Side-chain swaps in a nanobody against ribosomal protein uL29

A glutamate stands among hydrophobic side chains on a helix of bacterial uL29, a protein of the large ribosomal subunit. The starting nanobody meets it with backbone hydrogen bonds from its CDR3 loop. All structures and outcomes here are computed rather than measured, so read every effect on binding as a prediction.

Target sequence: MSINDLRELSIMELENKILDLKKELMDSRFALATSQIEDTSVFKKIKKEIAQANTILNQKINDMNAEDNNE

Starting nanobody: EVQLVESGGGLVEAGGSLRLSCVASGLTRSPKVMAWFRQVPGQEREFVSHITWRSGSTYYADSVKGRFTISRDNAKNAMYLQMNELKPDDTAVYYCAAIERLRPGSLVFGGYSFWGQGTQVTVSS

Predicted starting complex, target first:
Amino acid sequence: MSINDLRELSIMELENKILDLKKELMDSRFALATSQIEDTSVFKKIKKEIAQANTILNQKINDMNAEDNNE
Amino acid sequence: EVQLVESGGGLVEAGGSLRLSCVASGLTRSPKVMAWFRQVPGQEREFVSHITWRSGSTYYADSVKGRFTISRDNAKNAMYLQMNELKPDDTAVYYCAAIERLRPGSLVFGGYSFWGQGTQVTVSS
């Protein structure tokens, strides 16, 4: 999901997306924990998407919190 | 002091409807978001729906989407939840909540500033 696609999500949709990505990361770690080698490429991809989603979420939260203080 | 008081709960047969109300008092300014949560004893509190107070934008949990409608009345400082096509799985204590400042995760995890005491909804088969 691109950063531009993330910007179209609401705050609630972003929070849910981040929960889903964190669950995917946890499930992937568990699935790989039964092997002798951890593949970091899938973790990097998921972590990048979480970081992008958090960046957009924080921007939207800051905008909403500022709505009554813009004077 | 801000207080949220829920009402409108009760016993209803499956397929029926109820309308919950939440009246806020003591507000010095409008909250950013108001929401409904529900809880079955022994389980985690579950998000149901929210409304952003300024814009009126709504969001629903998948389990209630299409059956429940959240609304607000700014003049009365009131929020409502119209619950249609009720199922036994909707049985819970329903809580009204309000948030004055958003933080990451607050909407999903119930990081709300004010909570009501709850109103029981029981749906019989």
């Amino acid at each position: 999901m691109s950063i531009n696609d993330l910007r179209e999500l609401s705050i609630m949709e972003l929070e849910n997306k981040i929960l889903d990505l964190k669950k995917e990361l946890m499930d992937s770690r568990f699935a790989l924990a039964t092997s002798q080698i951890e593949d970091t490429s899938v973790f990097k991809k998921i972590k990048k998407e979480i970081a992008q989603a958090n960046t957009i979420l924080n921007q939207k939260i800051n905008d909403m919190n500022a709505e009554d203080n813009n004077e | 002091e801000v207080q949220l008081v829920e009402s409108g709960g009760g016993l209803v047969e499956a397929g029926g409807s109820l309308r919950l109300s939440c009246v806020a008092s003591g507000l010095t300014r409008s909250p950013k978001v108001m929401a409904w949560f529900r809880q079955v004893p022994g389980q985690e509190r579950e998000f149901v729906s929210h409304i952003t107070w300024r814009s009126g934008s709504t969001y629903y949990a998948d389990s209630v989407k299409g059956r429940f409608t959240i609304s607000r009345d700014n003049a009365k400082n009131a929020m409502y939840l119209q619950m249609n096509e009720l199922k036994p799985d909707d049985t819970a204590v329903y809580y009204c909540a309000a948030i004055e400042r958003l933080r990451p995760g607050s909407l999903v995890f119930g990081g709300y500033s004010f909570w009501g005491q709850g109103t029981q909804v029981t749906v019989s088969s």

Numbering is sequential along each chain and follows no antibody scheme. The glutamate is target Glu15. Target Ile11, Met12 and Leu19 flank it, and a second helical stretch supplies Ile61, Met64 and Asn65. Every swap is made in the nanobody, on the best design so far, called the working design.

The first variant, H50P with R101N, scores far below the starting design. His50 in CDR2 originally rests against target Met12, and Arg101 in CDR3 against target Asn65. The variant cannot be placed confidently on the target. Proline lacks a backbone NH and may distort its strand, but either swap could be responsible.

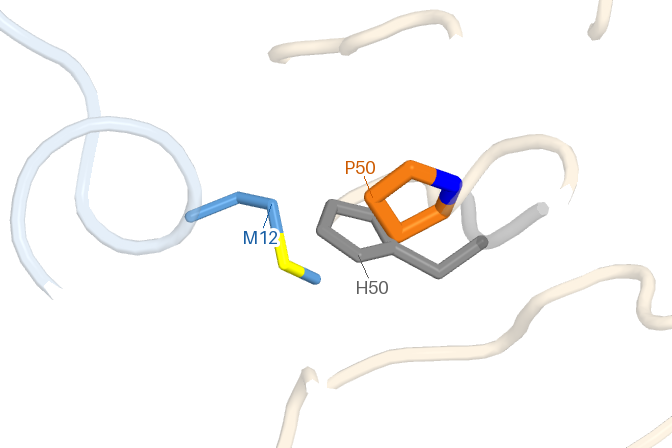
H50P beside target Met12, with the old side chain in gray, the new one in orange and the target in blue. These views use one predicted model apiece and draw its polar contacts as dashes; the text goes by what most predictions agree on, which may be fewer bonds.

Y59F with S106T gives a much poorer predicted binder, with no reliable pose. Tyr59 in CDR2 lies against target Met12 and hydrogen-bonds to target Asn16, and phenylalanine lacks its hydroxyl. Ser106 in CDR3 bonds to target Glu15 through its backbone, which a branched threonine might shift.

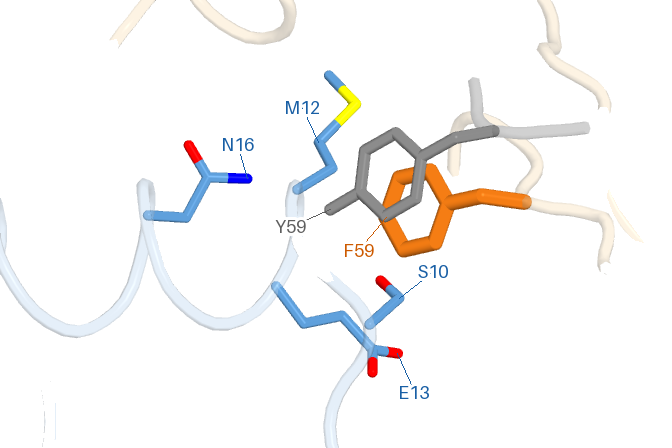
Y59F with target Met12, Glu13 and Asn16.

With K32Y and R101N, predicted binding is far weaker. Lys32 in CDR1 lies along target Met64 and Asn65 and hydrogen-bonds to the Met64 backbone, a reach that a rigid ring may not reproduce. Both swaps alter contacts with target Asn65, and the resulting arrangement is uncertain.

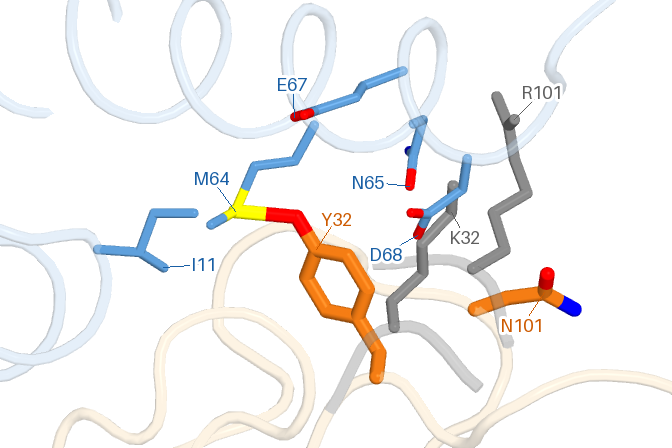
K32Y and R101N near target Met64, Asn65, Glu67 and Asp68.

The CDR3 pair R103I and L107N is predicted to be deleterious. Arg103 only grazes target Glu15 and Ile61, whereas Leu107 covers target Ile11 and Met12. No dependable pose emerges, but a polar asparagine is plausibly a poor partner for those hydrophobic side chains.

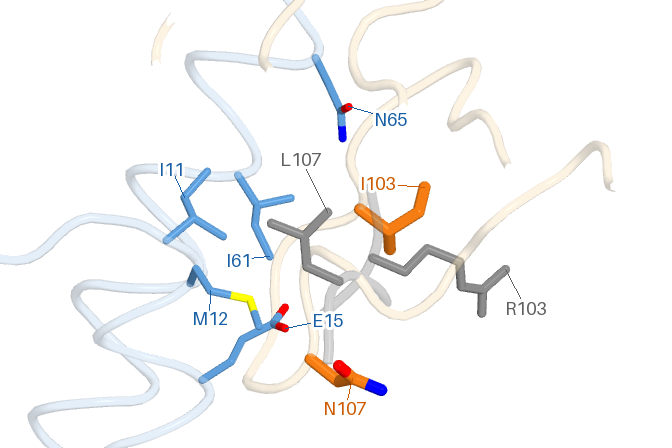
R103I and L107N overlaid on the earlier pose, with target Ile11, Met12, Glu15 and Ile61.

V33Y with E100Q scores above the starting design. In CDR1, Val33 hardly reaches target Met64, while the larger Tyr33 packs against it, and aromatic rings generally pair well with methionine. In CDR3, Glu100 has no steady partner, while Gln100 brushes target Asn65. Elsewhere, nanobody Arg54 gains a salt bridge to target Glu67, and nanobody Leu102 gains contact with target Ile11. The new packing may help, as may shedding a negative charge near an acidic stretch of the target. Both swaps enter the working design.

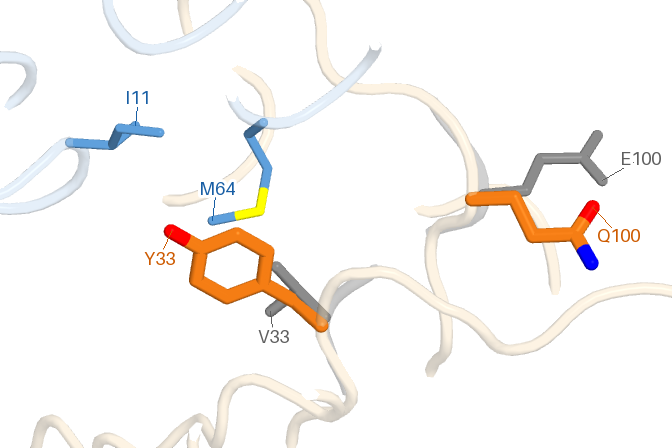
V33Y and E100Q with target Ile11 and Met64.

L107Y with V108G is expected to reduce affinity sharply. In the working design, these CDR3 residues together cover target Ile11, Met12, Glu15 and Leu19, and both backbones bond to Glu15. The variant has no well-defined placement. Glycine removes a packing side chain and may loosen the loop, while tyrosine may be too bulky for the leucine's space.

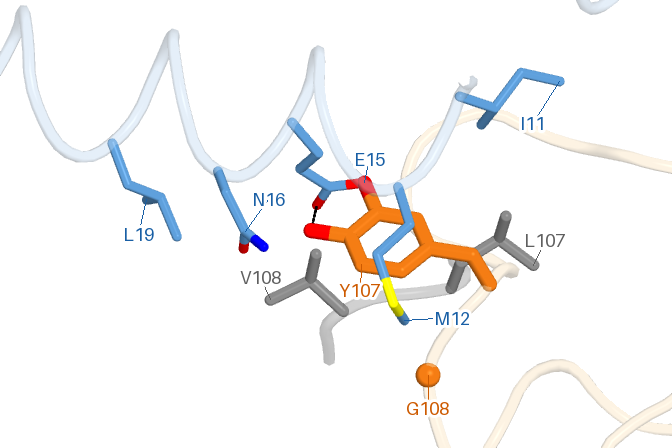
L107Y and V108G with target Ile11, Met12, Glu15 and Leu19.

Combining R29Q and G105R makes a far poorer predicted binder. Arg29 in CDR1 has only a glancing contact with target Asn69, while the backbone of Gly105 in CDR3 bonds to target Glu15. Arginine might seem a natural partner for that glutamate, but its charge may sit badly among the hydrophobic residues nearby. Without a trustworthy pose, this remains a guess.

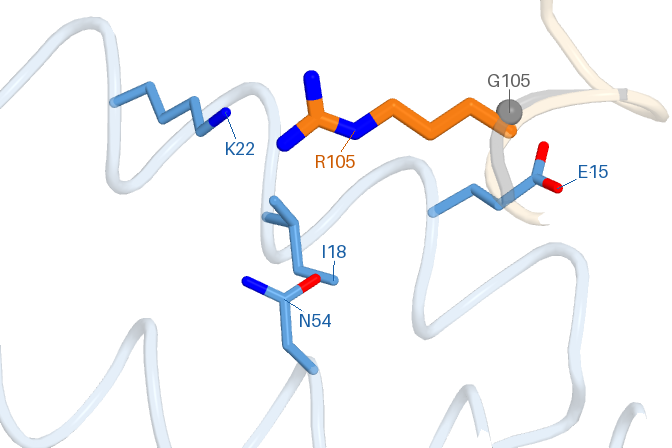
G105R with target Glu15, Ile18, Lys22 and Asn54.

Q100L with R101N scores far below the working design. Position 100 trades a faint contact with target Asn65 for an equally faint one with target Asp68. The short Asn101 only skims target Asn65, where arginine packs, and nanobody Leu102 loses target Ile11, suggesting a shift in CDR3. R101N has now appeared in three large predicted losses, which casts suspicion on it, although it is never tested alone.

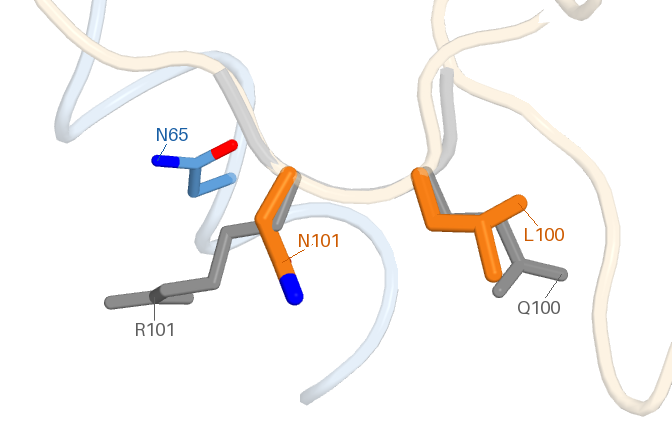
Q100L and R101N beside target Asn65.

R101K with G105F is predicted to be beneficial. Phe105 keeps the backbone bond to target Glu15 and adds packing against target Glu15, Ile18, Leu19 and Leu57, filling space that glycine leaves empty. Lys101 stays positive but touches target Asn65 only lightly. The nanobody also loses the Arg54 salt bridge and the Ser106 backbone bond to target Glu15. Burial of the ring probably outweighs these losses, though its contribution is not isolated. Both swaps are carried forward into the working design.

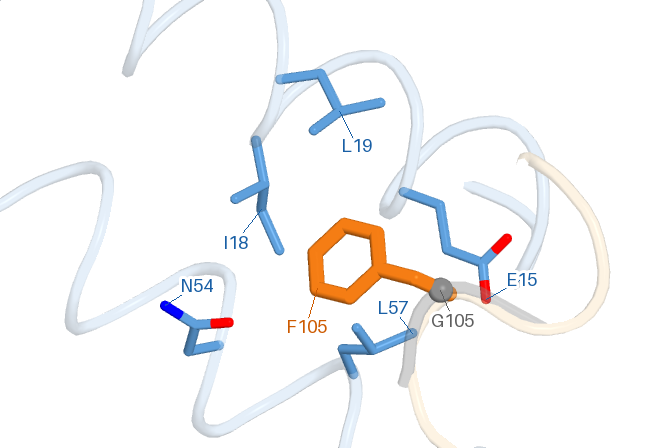
G105F with target Glu15, Ile18, Leu19 and Leu57.

Predicted binding is much weaker with F105Y and S106K. Tyrosine adds a hydroxyl to a ring lying against target Ile18, Leu19 and Leu57, where burying a polar group could be costly. Ser106 now barely meets target Glu15, yet a long, charged lysine could still disturb the loop. The variant's placement is too uncertain to distinguish these explanations.

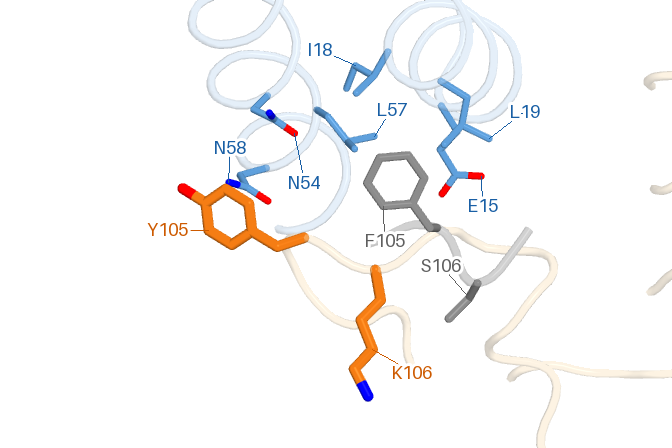
F105Y and S106K overlaid on the earlier pose, with target Glu15, Ile18, Leu19 and Leu57.

R54Q with L107F is predicted to be strongly deleterious, and no convincing complex results. Arg54 in CDR2 has only light contacts with target Glu67 and Asp68, though its charge may still complement them. Leu107 sits on target Ile11 and Met12. Phenylalanine is also hydrophobic, so any harm from that swap would more likely come from size or shape.

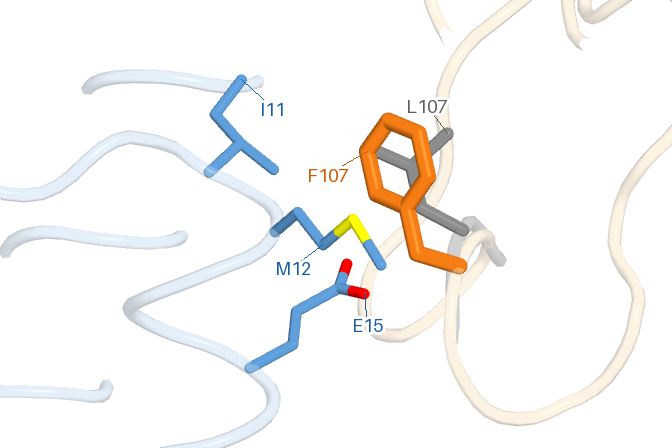
L107F with target Ile11, Met12 and Glu15.

The variant carrying Y33I and F105G scores far below the working design. It removes two rings, one from target Met64 and the other from the patch around target Ile18 and Leu57. Lost packing is a reasonable explanation, but the new contacts cannot be assigned with confidence.

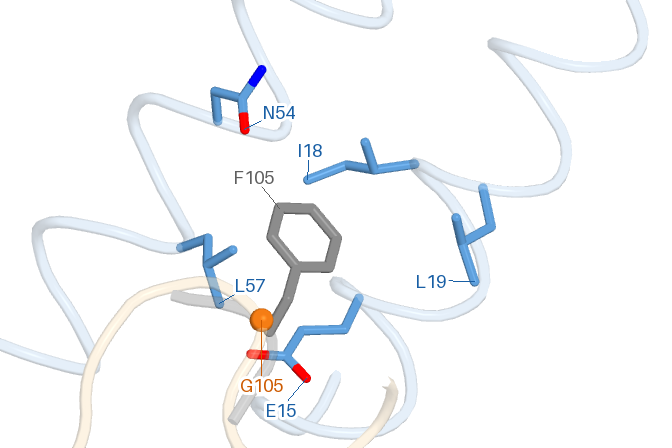
F105G with target Glu15, Ile18, Leu19 and Leu57.

Y33V with L102K is expected to reduce affinity greatly. Leu102 in CDR3 spans both helical stretches, touching target Ile11, Ile61 and Met64 while its backbone bonds to target Asn65. The variant finds no clear pose. Since the starting design has one with Val33, a charge in this hydrophobic seat is the likelier culprit, though losing Tyr33 from target Met64 may add to the cost.

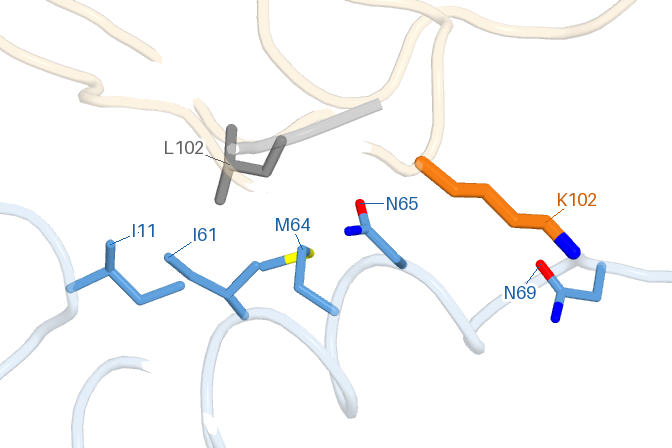
L102K overlaid on the earlier pose, with target Ile11, Ile61, Met64 and Asn65.

F105H and L107D together yield a much poorer predicted binder. Histidine offers a smaller, more polar ring to target Ile18, Leu19 and Leu57. Aspartate replaces the leucine on target Ile11 and Met12 with a negative charge, which target Glu15 could repel. Both arguments rest on the earlier structure, as the new one is unreliable.

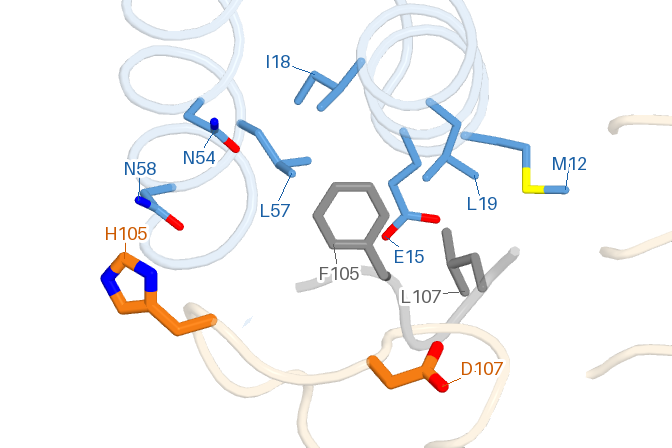
F105H and L107D overlaid on the earlier pose, with target Met12, Glu15, Ile18, Leu19 and Leu57.

With Y59K and V108M, predicted binding is far weaker. Lys59 forms a salt bridge to target Glu13 but gives up the tyrosine's contacts with target Met12 and Asn16. Met108 lies against those two residues, yet loses the valine's packing on target Glu15 and Leu19 and its backbone bond to Glu15. The new charge pair apparently cannot repay the loss of that close fit.

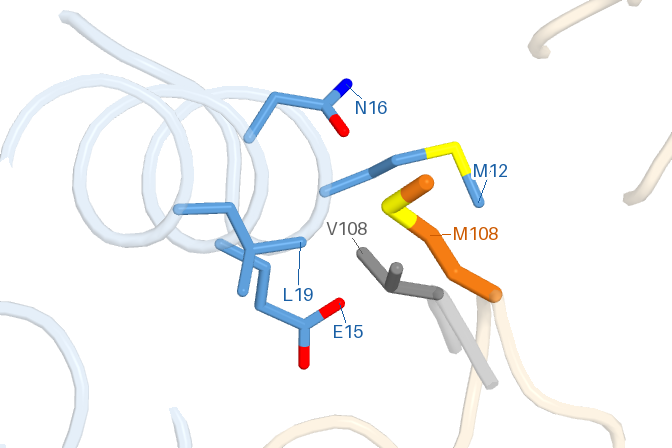
V108M with target Met12, Glu15, Asn16 and Leu19.

F105H with V108Y is predicted to be highly deleterious, leaving the nanobody's position in doubt. Histidine again puts polarity where Phe105 meets a hydrophobic patch. The compact Val108 fits among target Met12, Glu15 and Leu19, and a tyrosine there might push the loop off the helix.

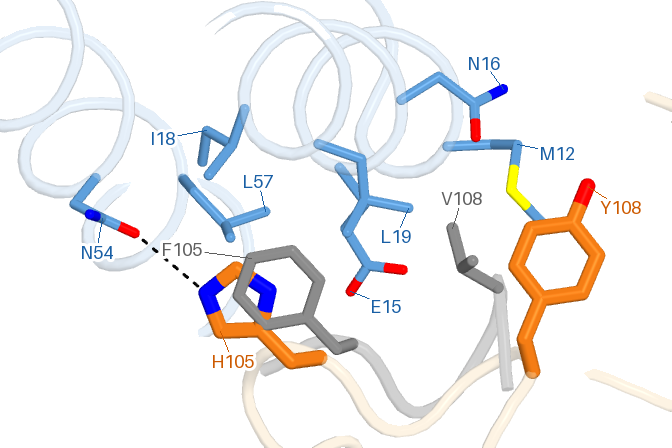
F105H and V108Y with target Met12, Glu15, Ile18, Leu19 and Leu57.

Y59F with F105L scores far below the working design. Phe59 keeps contact with target Met12 but loses the hydrogen bond to target Asn16. Leu105 still bonds to and touches target Glu15, but no longer packs against target Ile18, Leu19 or Leu57. The nanobody's Arg54 salt bridge and Ser106 backbone bond return without rescuing the result. Both swaps look conservative, yet each removes a specific interaction.

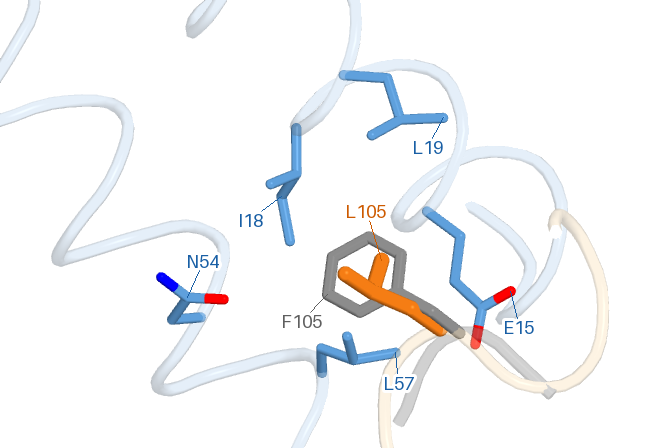
F105L with target Glu15, Ile18, Leu19 and Leu57.

The best design overall carries V33Y, E100Q, R101K and G105F. It is a far better predicted binder than the starting nanobody, and its interface is modelled with moderate confidence.

Final nanobody: EVQLVESGGGLVEAGGSLRLSCVASGLTRSPKYMAWFRQVPGQEREFVSHITWRSGSTYYADSVKGRFTISRDNAKNAMYLQMNELKPDDTAVYYCAAIQKLRPFSLVFGGYSFWGQGTQVTVSS

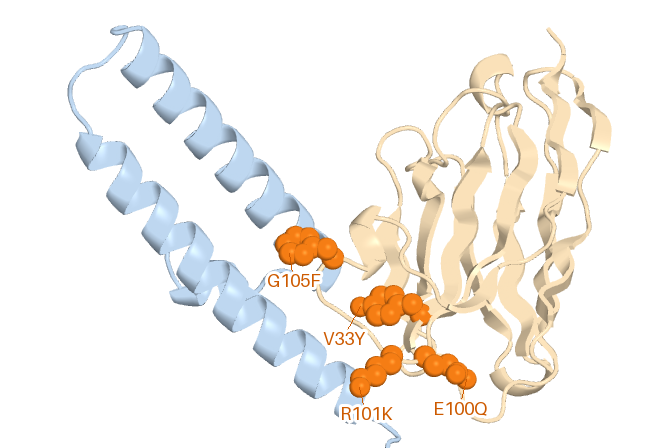
The final complex, with the target in pale blue, the nanobody in pale orange and the side chains that differ from the start as orange spheres.

The predictions favor a binder that meets target Glu15 with backbone hydrogen bonds, here from positions 105 and 108, and surrounds them with well-fitted hydrophobic side chains. In CDR3, that means phenylalanine at 105 for target Ile18, Leu19 and Leu57, leucine at 107 for target Ile11 and Met12, a compact valine at 108, and leucine at 102 between the helical stretches. Outside CDR3, the favored design has Lys32 and Tyr33 on target Met64, and His50 and Tyr59 on target Met12, with Tyr59 also bonding to target Asn16. Nanobody Phe47, Pro104 and Phe109 add packing but are untested.

Because the swaps come in pairs, the cautions are inferences. The predictions favor keeping a long, positive side chain at 101, and avoiding polar or charged ones at 102, 105 and 107, rings at 107, and marked size changes at 108. They also argue against giving up close packing in exchange for a salt bridge at the rim.